A binder for this site on an mRNA interferase from Oscillospiraceae has to satisfy several kinds of chemistry at once. Aromatic and aliphatic side chains lie beside exposed backbone groups, and both positive and negative charges sit close by. Covering the greasy parts displaces water, but any polar group buried along the way needs a new partner.

The target sequence is: MIKRGDVFYAHLPKGIGSEQAGTRPVIIVQNNIGNLYSGTVIVIPVTSASKKPMQTHVSLGKNYGLRRESSALAEQITTLDKRRLGECIGMVDDIKMVEIDDALKASLGIDY

The starting design, a minibinder of 76 residues, is: ERYYKNVDAAELKDLTFPDDDFALALVPASELSNPPPDADYVVFRFDKDDDGELTLTAYTVWDKNGNYTRYEVEPQ

In silico complex, binder last:
Amino acid sequence: MIKRGDVFYAHLPKGIGSEQAGTRPVIIVQNNIGNLYSGTVIVIPVTSASKKPMQTHVSLGKNYGLRRESSALAEQITTLDKRRLGECIGMVDDIKMVEIDDALKASLGIDY
Amino acid sequence: ERYYKNVDAAELKDLTFPDDDFALALVPASELSNPPPDADYVVFRFDKDDDGELTLTAYTVWDKNGNYTRYEVEPQ
């Protein structure tokens, strides 16, 4: 079953500019009711490219199944059809998930 | 149950390389000769061996309900 915090390789649609695209790691950020019943998932992309520290970027290190020093980009939250999900490579722990939650709130302008 | 001991990466059309040292291929069940029961698609993982050749190391079977099972393949 797909769970919130799971790390998958996923095939993202083509993007333009700075949009993350191609086959890359994503983190599932959708709630588990949605993960069970929806044909889609809500994800944030992971990149190994160097990124300046920002409230919306979360450092992951080489943890959670990642092979390179990586960051999650909460500001690039997107919806994928479940059939874009490939291999599950790990899962984010609860402490890191709090950091991701804070980055998501910042990205979406949610104060409380 | 194990469904695959080996798969030749050269026979797959939609191989992607998320990193230099491994590849993934998503193959719909309709393109497999003997797909696992109730499979919608299978994701094959290949890692490079010491000779730089792609070797099947794992695969993930996705069913039509969005559930998945990952299988590890023993190195040769």
């Amino acid at each position: 079953m797909i769970k919130r915090g799971d790390v998958f390789y996923a095939h993202l649609p083509k993007g333009i500019g700075s949009e993350q695209a191609g086959t890359r790691p994503v983190i599932i950020v959708q709630n588990n009711i949605g993960n069970l019943y929806s044909g889609t998932v809500i994800v944030i992309p992971v990149t190994s490219a160097s990124k300046k520290p920002m409230q919306t970027h979360v450092s992951l290190g080489k943890n959670y199944g990642l092979r390179r020093e990586s960051s999650a980009l909460a500001e690039q939250i997107t919806t994928l059809d479940k059939r874009r999900l490939g291999e599950c490579i790990g899962m984010v722990d609860d402490i890191k998930m709090v950091e991701i939650d804070d980055a998501l709130k910042a990205s979406l302008g949610i104060d409380y | 149950e194990r469904y695959y001991k080996n798969v030749d990466a050269a026979e797959l059309k939609d191989l992607t390389f998320p990193d230099d040292d491994f590849a993934l291929a998503l193959v719909p069940a309709s393109e497999l000769s003997n797909p696992p029961p109730d499979a919608d698609y299978v994701v094959f993982r290949f890692d490079k061996d010491d000779d730089g050749e792609l070797t099947l190391t794992a695969y993930t079977v996705w069913d039509k309900n969005g559930n998945y099972t990952r299988y590890e393949v023993e190195p040769q």

Every structure and every effect on binding described here is computed, not measured at the bench. Each variant makes its swaps in the best design so far and is compared with it.

## Variant 1: F22L

Swapping F22L, in the binder's first strand, gives a better predicted binder. Leucine rests against the target's Y9 and R67, just as phenylalanine did. The new contacts appear elsewhere: binder D19 now leans on target R67, and binder D47 forms a salt bridge with it. The smaller side chain may let that arginine settle among the binder's acidic groups. F22L is carried forward.

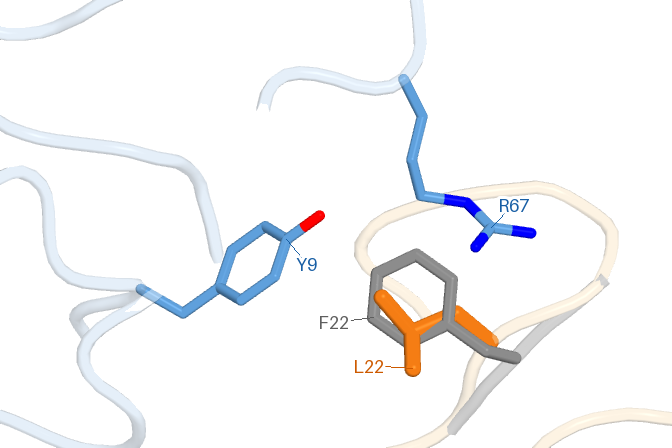
F22L beside target Y9 and R67, with the old side chain in gray, the new one in orange and target residues in blue. These views use one predicted model apiece and draw its polar contacts as dashes; the text goes by what most predictions agree on, which may be fewer bonds.

## Variant 2: W62N

With W62N in the third strand, the design is a much poorer predicted binder. Tryptophan covers the target's I2, F8 and L85 and hydrogen-bonds to the backbone of target G86. The asparagine variant cannot be placed reliably on the target. Asparagine can donate a hydrogen bond too, but it is probably too small and polar for this hydrophobic patch.

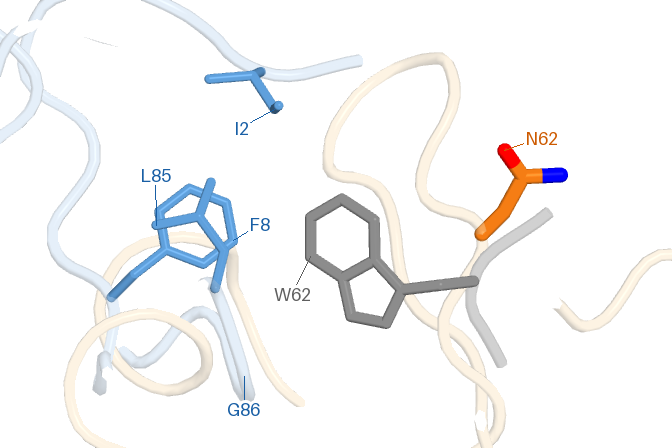
W62N laid onto the earlier design's pose, with target I2, F8, L85 and G86.

## Variant 3: L22Y/R45L

The double swap L22Y/R45L makes a far poorer predicted binder. Beforehand, binder L22 touches target Y9 and R67, while R45, in the binder's second strand, forms a salt bridge with target E87. Leucine removes the positive charge that sits near target R67, but it also gives up that bridge, and tyrosine returns bulk to position 22. No dependable bound structure emerges, and either swap could be responsible.

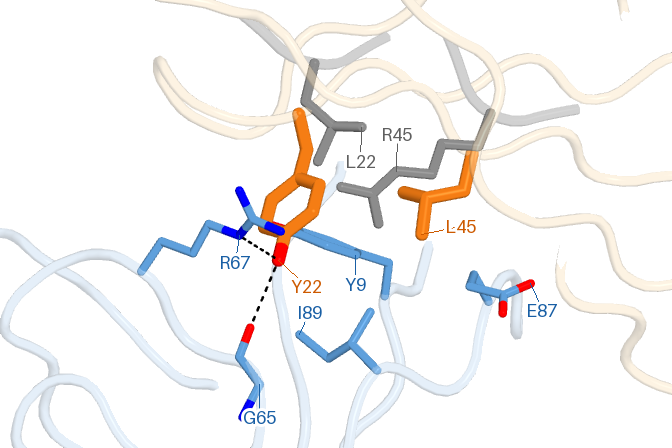
L22Y/R45L with target Y9, G65, R67, E87 and I89.

## Variant 4: T16I

T16I, in a binder loop, yields a much poorer predicted binder. Threonine lies against target T23 and hydrogen-bonds to it, whereas the isoleucine variant's position on the target is uncertain. Both residues branch at the beta carbon, but isoleucine is larger and has no hydroxyl, so the missing hydrogen bond is a plausible cause.

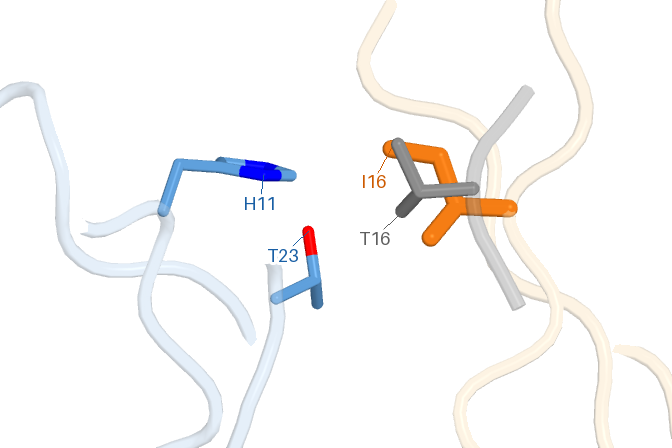
T16I next to target H11 and T23.

## Variant 5: D21S

The loop swap D21S leaves the design a far poorer predicted binder. Aspartate only grazes target R67, and serine actually gains a hydrogen bond to it. Nearby, however, binder D19 loses its packing against target R67 and its salt bridges to target R67 and R68. One local gain seems to cost a wider network of charge pairs.

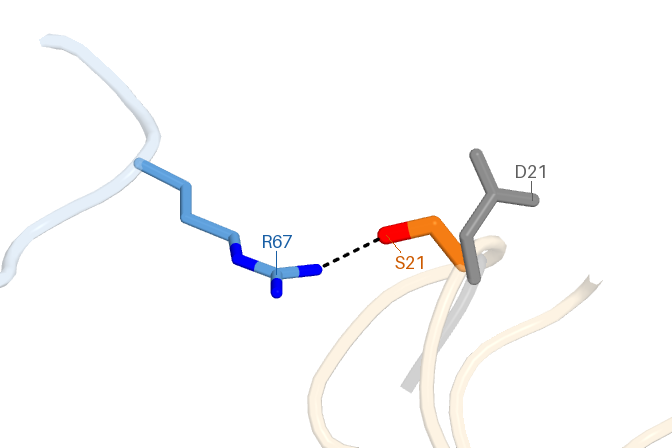
D21S alongside target R67.

## Variant 6: L26F/R70Y

Combining swaps in the first and fourth strands, L26F/R70Y is a much poorer predicted binder. Phenylalanine keeps leucine's contact with target H11 and also reaches target G86. Tyrosine still touches target E87 but cannot reproduce arginine's salt bridge to it. That lost charge pair is the natural suspect, although this variant does not separate the swaps.

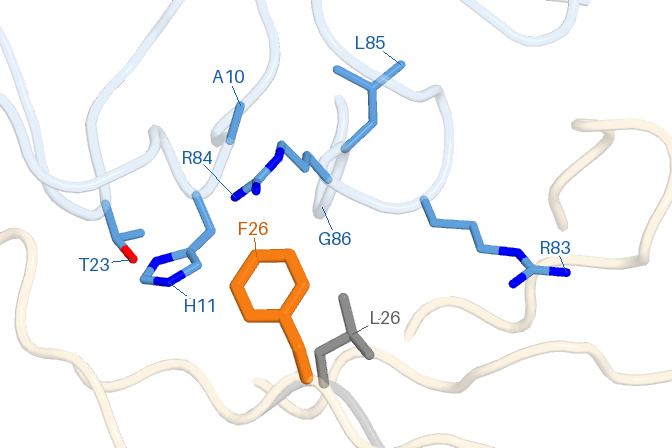
L26F among target A10, H11, T23 and R83 through G86.

## Variant 7: W62Y

W62Y produces a far poorer predicted binder. Tryptophan's contacts with target I2, F8, L85 and the G86 backbone give way to a model with no trustworthy binding arrangement. Taken with W62N, this suggests that neither a hydrogen-bond donor nor a smaller aromatic ring is enough. The patch appears to favor the broad indole, with its NH in a particular place.

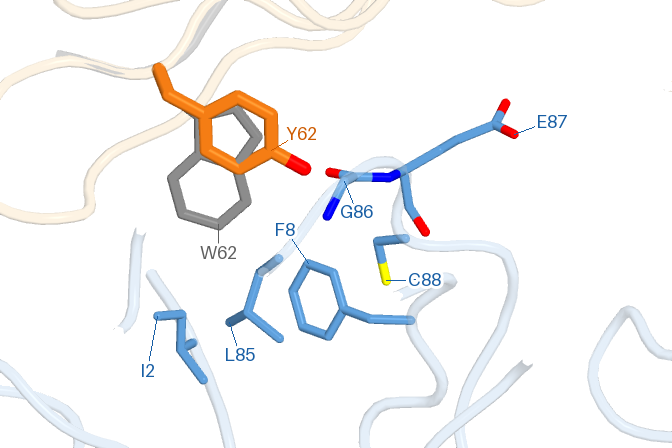
W62Y superimposed on the earlier design's pose, with target I2, F8 and L85 through C88.

## Variant 8: V43T

A better predicted binder comes from V43T, in the second strand. Threonine is nearly the same shape as valine and sits against the same target residue, G86. Binder Y68 gains a contact with target M1. Meanwhile, binder T16 and R45 lose their packing against target T23 and E87, respectively, and binder D19 loses its salt bridge to target R68.

These contacts do not readily explain the gain, though a hydroxyl may suit the exposed backbone around a glycine. V43T joins F22L in the best design so far.

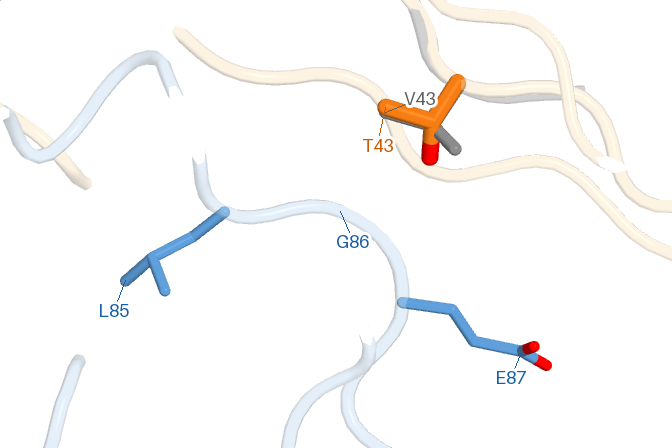
V43T beside target L85, G86 and E87.

## Variant 9: T16E

The T16E variant is a poorer predicted binder. Glutamate touches target T23 but does not make threonine's hydrogen bond, and binder L26 loses contact with target H11. Polarity alone appears insufficient here. As with isoleucine, what seems to be missing is a hydroxyl held close to the backbone.

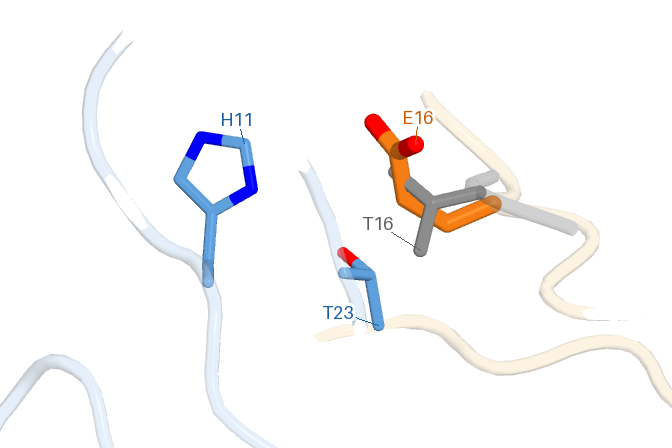
T16E near target H11 and T23.

## Variant 10: Y68W

Enlarging a fourth-strand ring with Y68W gives a much poorer predicted binder. Tyrosine contacts the target's M1, I2, F8 and C88. Tryptophan keeps all but I2 and adds a hydrogen bond to the backbone of target M1, while binder D19 and D21 gain salt bridges to target R68 and R67, respectively. Losing I2 may signal a worse fit on the hydrophobic patch, but the contacts do not clearly account for so large a drop.

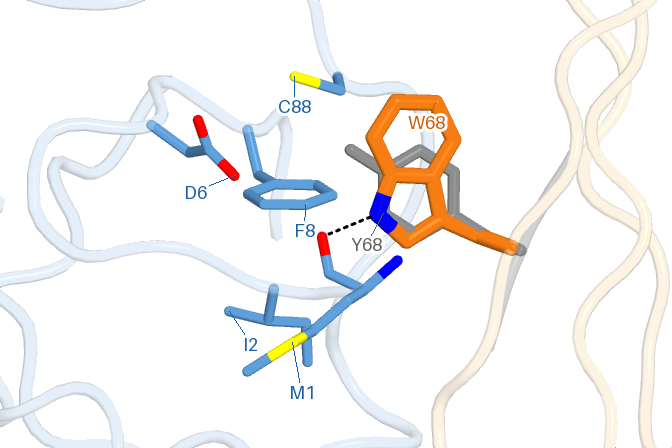
Y68W with target M1, I2, D6, F8 and C88.

## Variant 11: D19N/D40E

D19N/D40E is a far poorer predicted binder. In the binder's loop, D19 forms a salt bridge with target R67, which neutral asparagine cannot do. Binder D40, in the second strand, only brushes target R83, and glutamate preserves its charge. The variant has no reliable modelled placement. Neutralizing position 19 looks the likelier cause, but neither swap is tested alone.

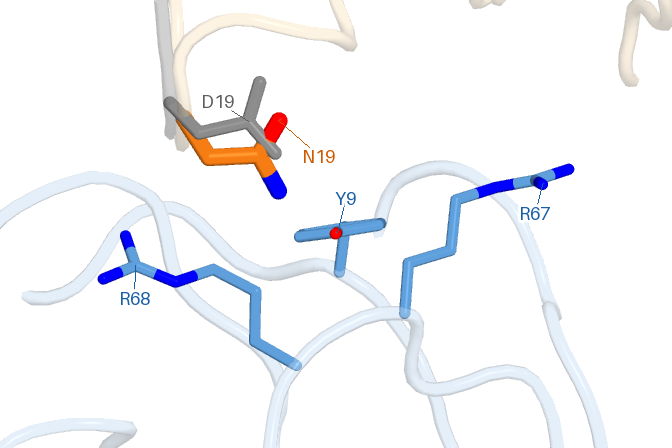
D19N near target Y9, R67 and R68.

## Variant 12: Y41V

After Y41V, in the second strand, the design is a much poorer predicted binder. Tyrosine lies against target R83 and hydrogen-bonds to the backbone of target K82 and L85. With valine, the prediction does not settle on a convincing complex. A short hydrocarbon presumably lacks both the reach and the polar tip to engage that backbone.

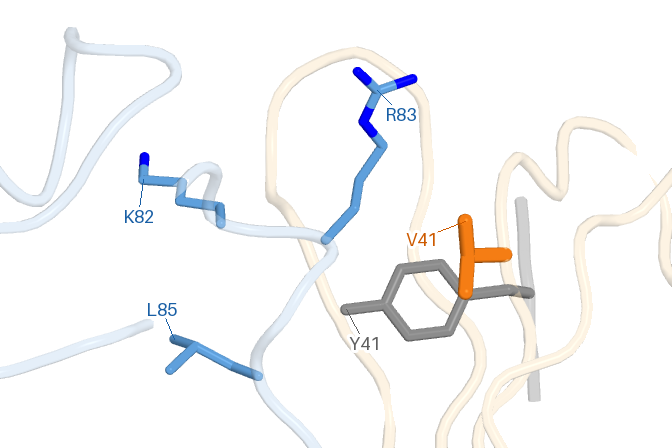
Y41V beside target K82, R83 and L85.

## Variant 13: R45V

R45V results in a far poorer predicted binder. Arginine sits close to the like charge of target R67 but pairs with target E87, and with valine in its place the binding geometry is unresolved. Along with L22Y/R45L, this suggests that the salt bridge is worth more than relief from the nearby repulsion.

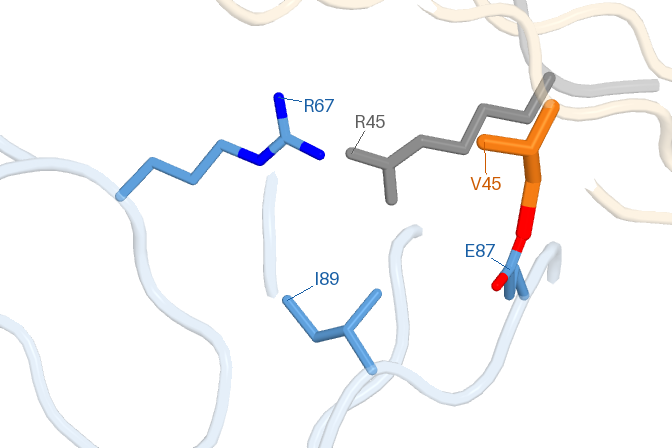
R45V with target R67, E87 and I89.

## Variant 14: L26F/Y41R

Together, L26F/Y41R make a better predicted binder. Where leucine touches only target H11, phenylalanine spreads across target A10, H11, T23 and G86. Arginine preserves tyrosine's packing against target R83 and its hydrogen bonds to the backbone of target K82 and L85, and it also bonds to the R83 backbone. Its flexible chain ends in a group rich in donors, well suited to carbonyls at the end of a helix. Binder D19 regains its salt bridge to target R68, and binder R45 again nestles against target E87.

Neither swap can take sole credit, although the result adds to the suspicion that R70Y hurt the earlier L26F variant. Both swaps are carried forward.

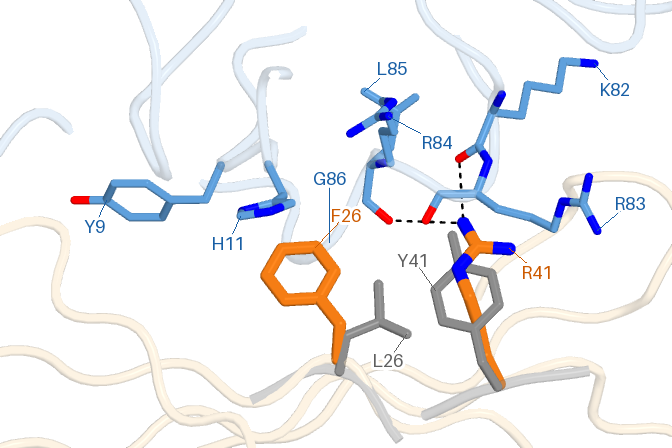
L26F/Y41R with target Y9, H11 and K82 through G86.

## Variant 15: T16I/A58T

With T16I/A58T, the design becomes a much poorer predicted binder. In the third strand, threonine turns alanine's marginal contact with target E87 into a hydrogen bond, and binder R70 gains one to the backbone of target C88. Isoleucine, however, trades the hydrogen bond to target T23 for simple packing. Binder F26 also loses target A10 and T23, and binder W62 loses its packing against target G86. Since T16I alone was damaging earlier, it probably contributes here.

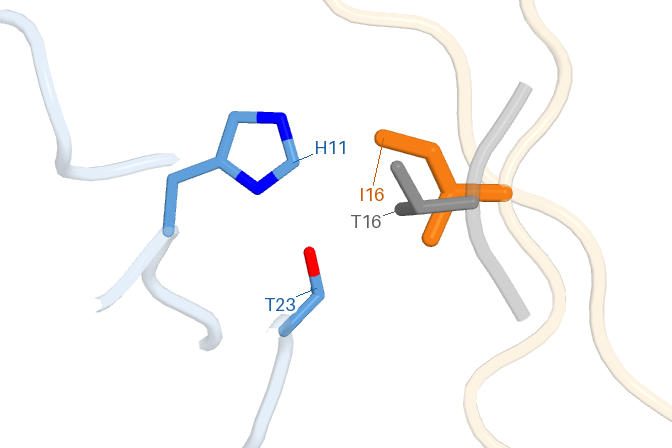
T16I beside target H11 and T23.

## Variant 16: R41F

R41F gives a far poorer predicted binder. Phenylalanine still rests on target R83, but arginine's hydrogen bonds to the backbone of target K82, R83 and L85 disappear. Tyrosine and arginine can donate such bonds, while valine and phenylalanine cannot, so this position seems to need a long side chain with a donor at its tip.

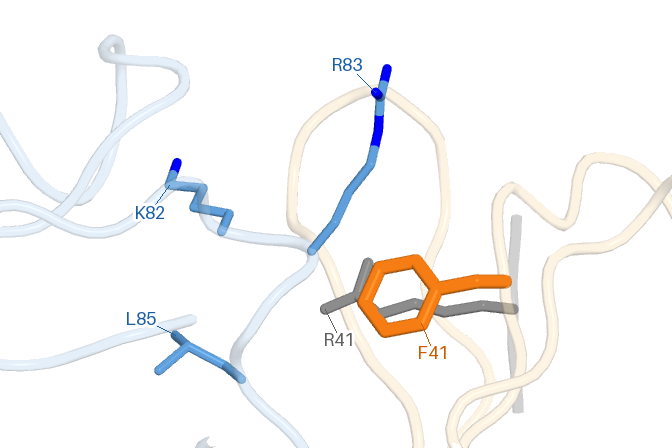
R41F next to target K82, R83 and L85.

## Variant 17: F26K

The F26K variant is a much poorer predicted binder. Phenylalanine covers target A10, H11, T23 and G86, whereas the lysine variant cannot be positioned with any certainty. Both leucine and phenylalanine are accommodated here, which suggests that the spot prefers a hydrophobic group to a charge that is costly to pull out of water.

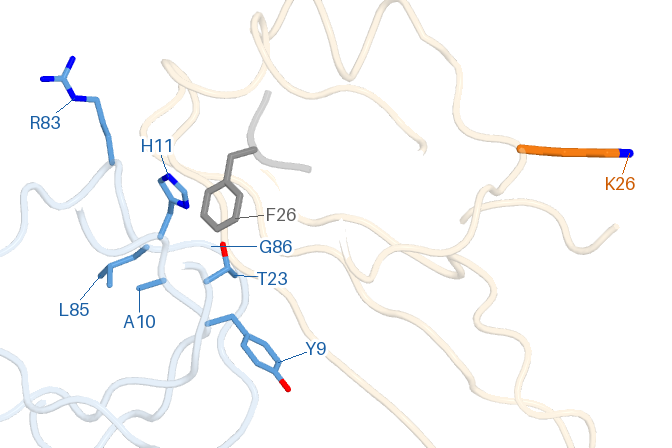
F26K laid onto the earlier design's pose, with target residues including A10, H11, T23 and G86.

## What this target wants

The best design overall is variant 14, which carries F22L/L26F/Y41R/V43T and is a far better predicted binder than the starting design.

Its sequence is: ERYYKNVDAAELKDLTFPDDDLALAFVPASELSNPPPDADRVTFRFDKDDDGELTLTAYTVWDKNGNYTRYEVEPQ

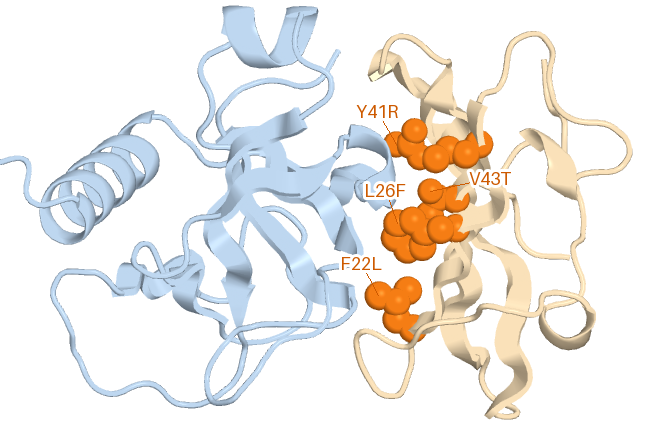
The final complex, with the target in pale blue, the binder in pale orange and side chains that differ from the start as orange spheres.

The predictions favor hydrophobic side chains of closely matched size. Binder W62 and Y68 cover the patch around target I2 and F8, and exchanging either ring for the other is costly. Against target Y9, leucine is preferred to phenylalanine at binder position 22, with the untested P18 and L24 also in contact. Binder F26 covers the surface around target H11, where lysine fares badly.

Around those contacts, the models favor well-placed polar groups: threonine at binder position 16 to bond with target T23, threonine at 43 beside target G86, and a long donor such as arginine at 41 for the backbone of target K82, R83 and L85. They also favor complementary charges, with binder D19 and D47 facing target R67, binder D21 kept alongside, and binder R45 and R70 paired with target E87.

The swaps to avoid, by these predictions, are those that shrink the tryptophan, strip out a salt bridge or replace a hydrogen-bonding side chain with plain hydrocarbon. An added hydrogen bond is no assurance of a better predicted binder when neighboring contacts are lost with it.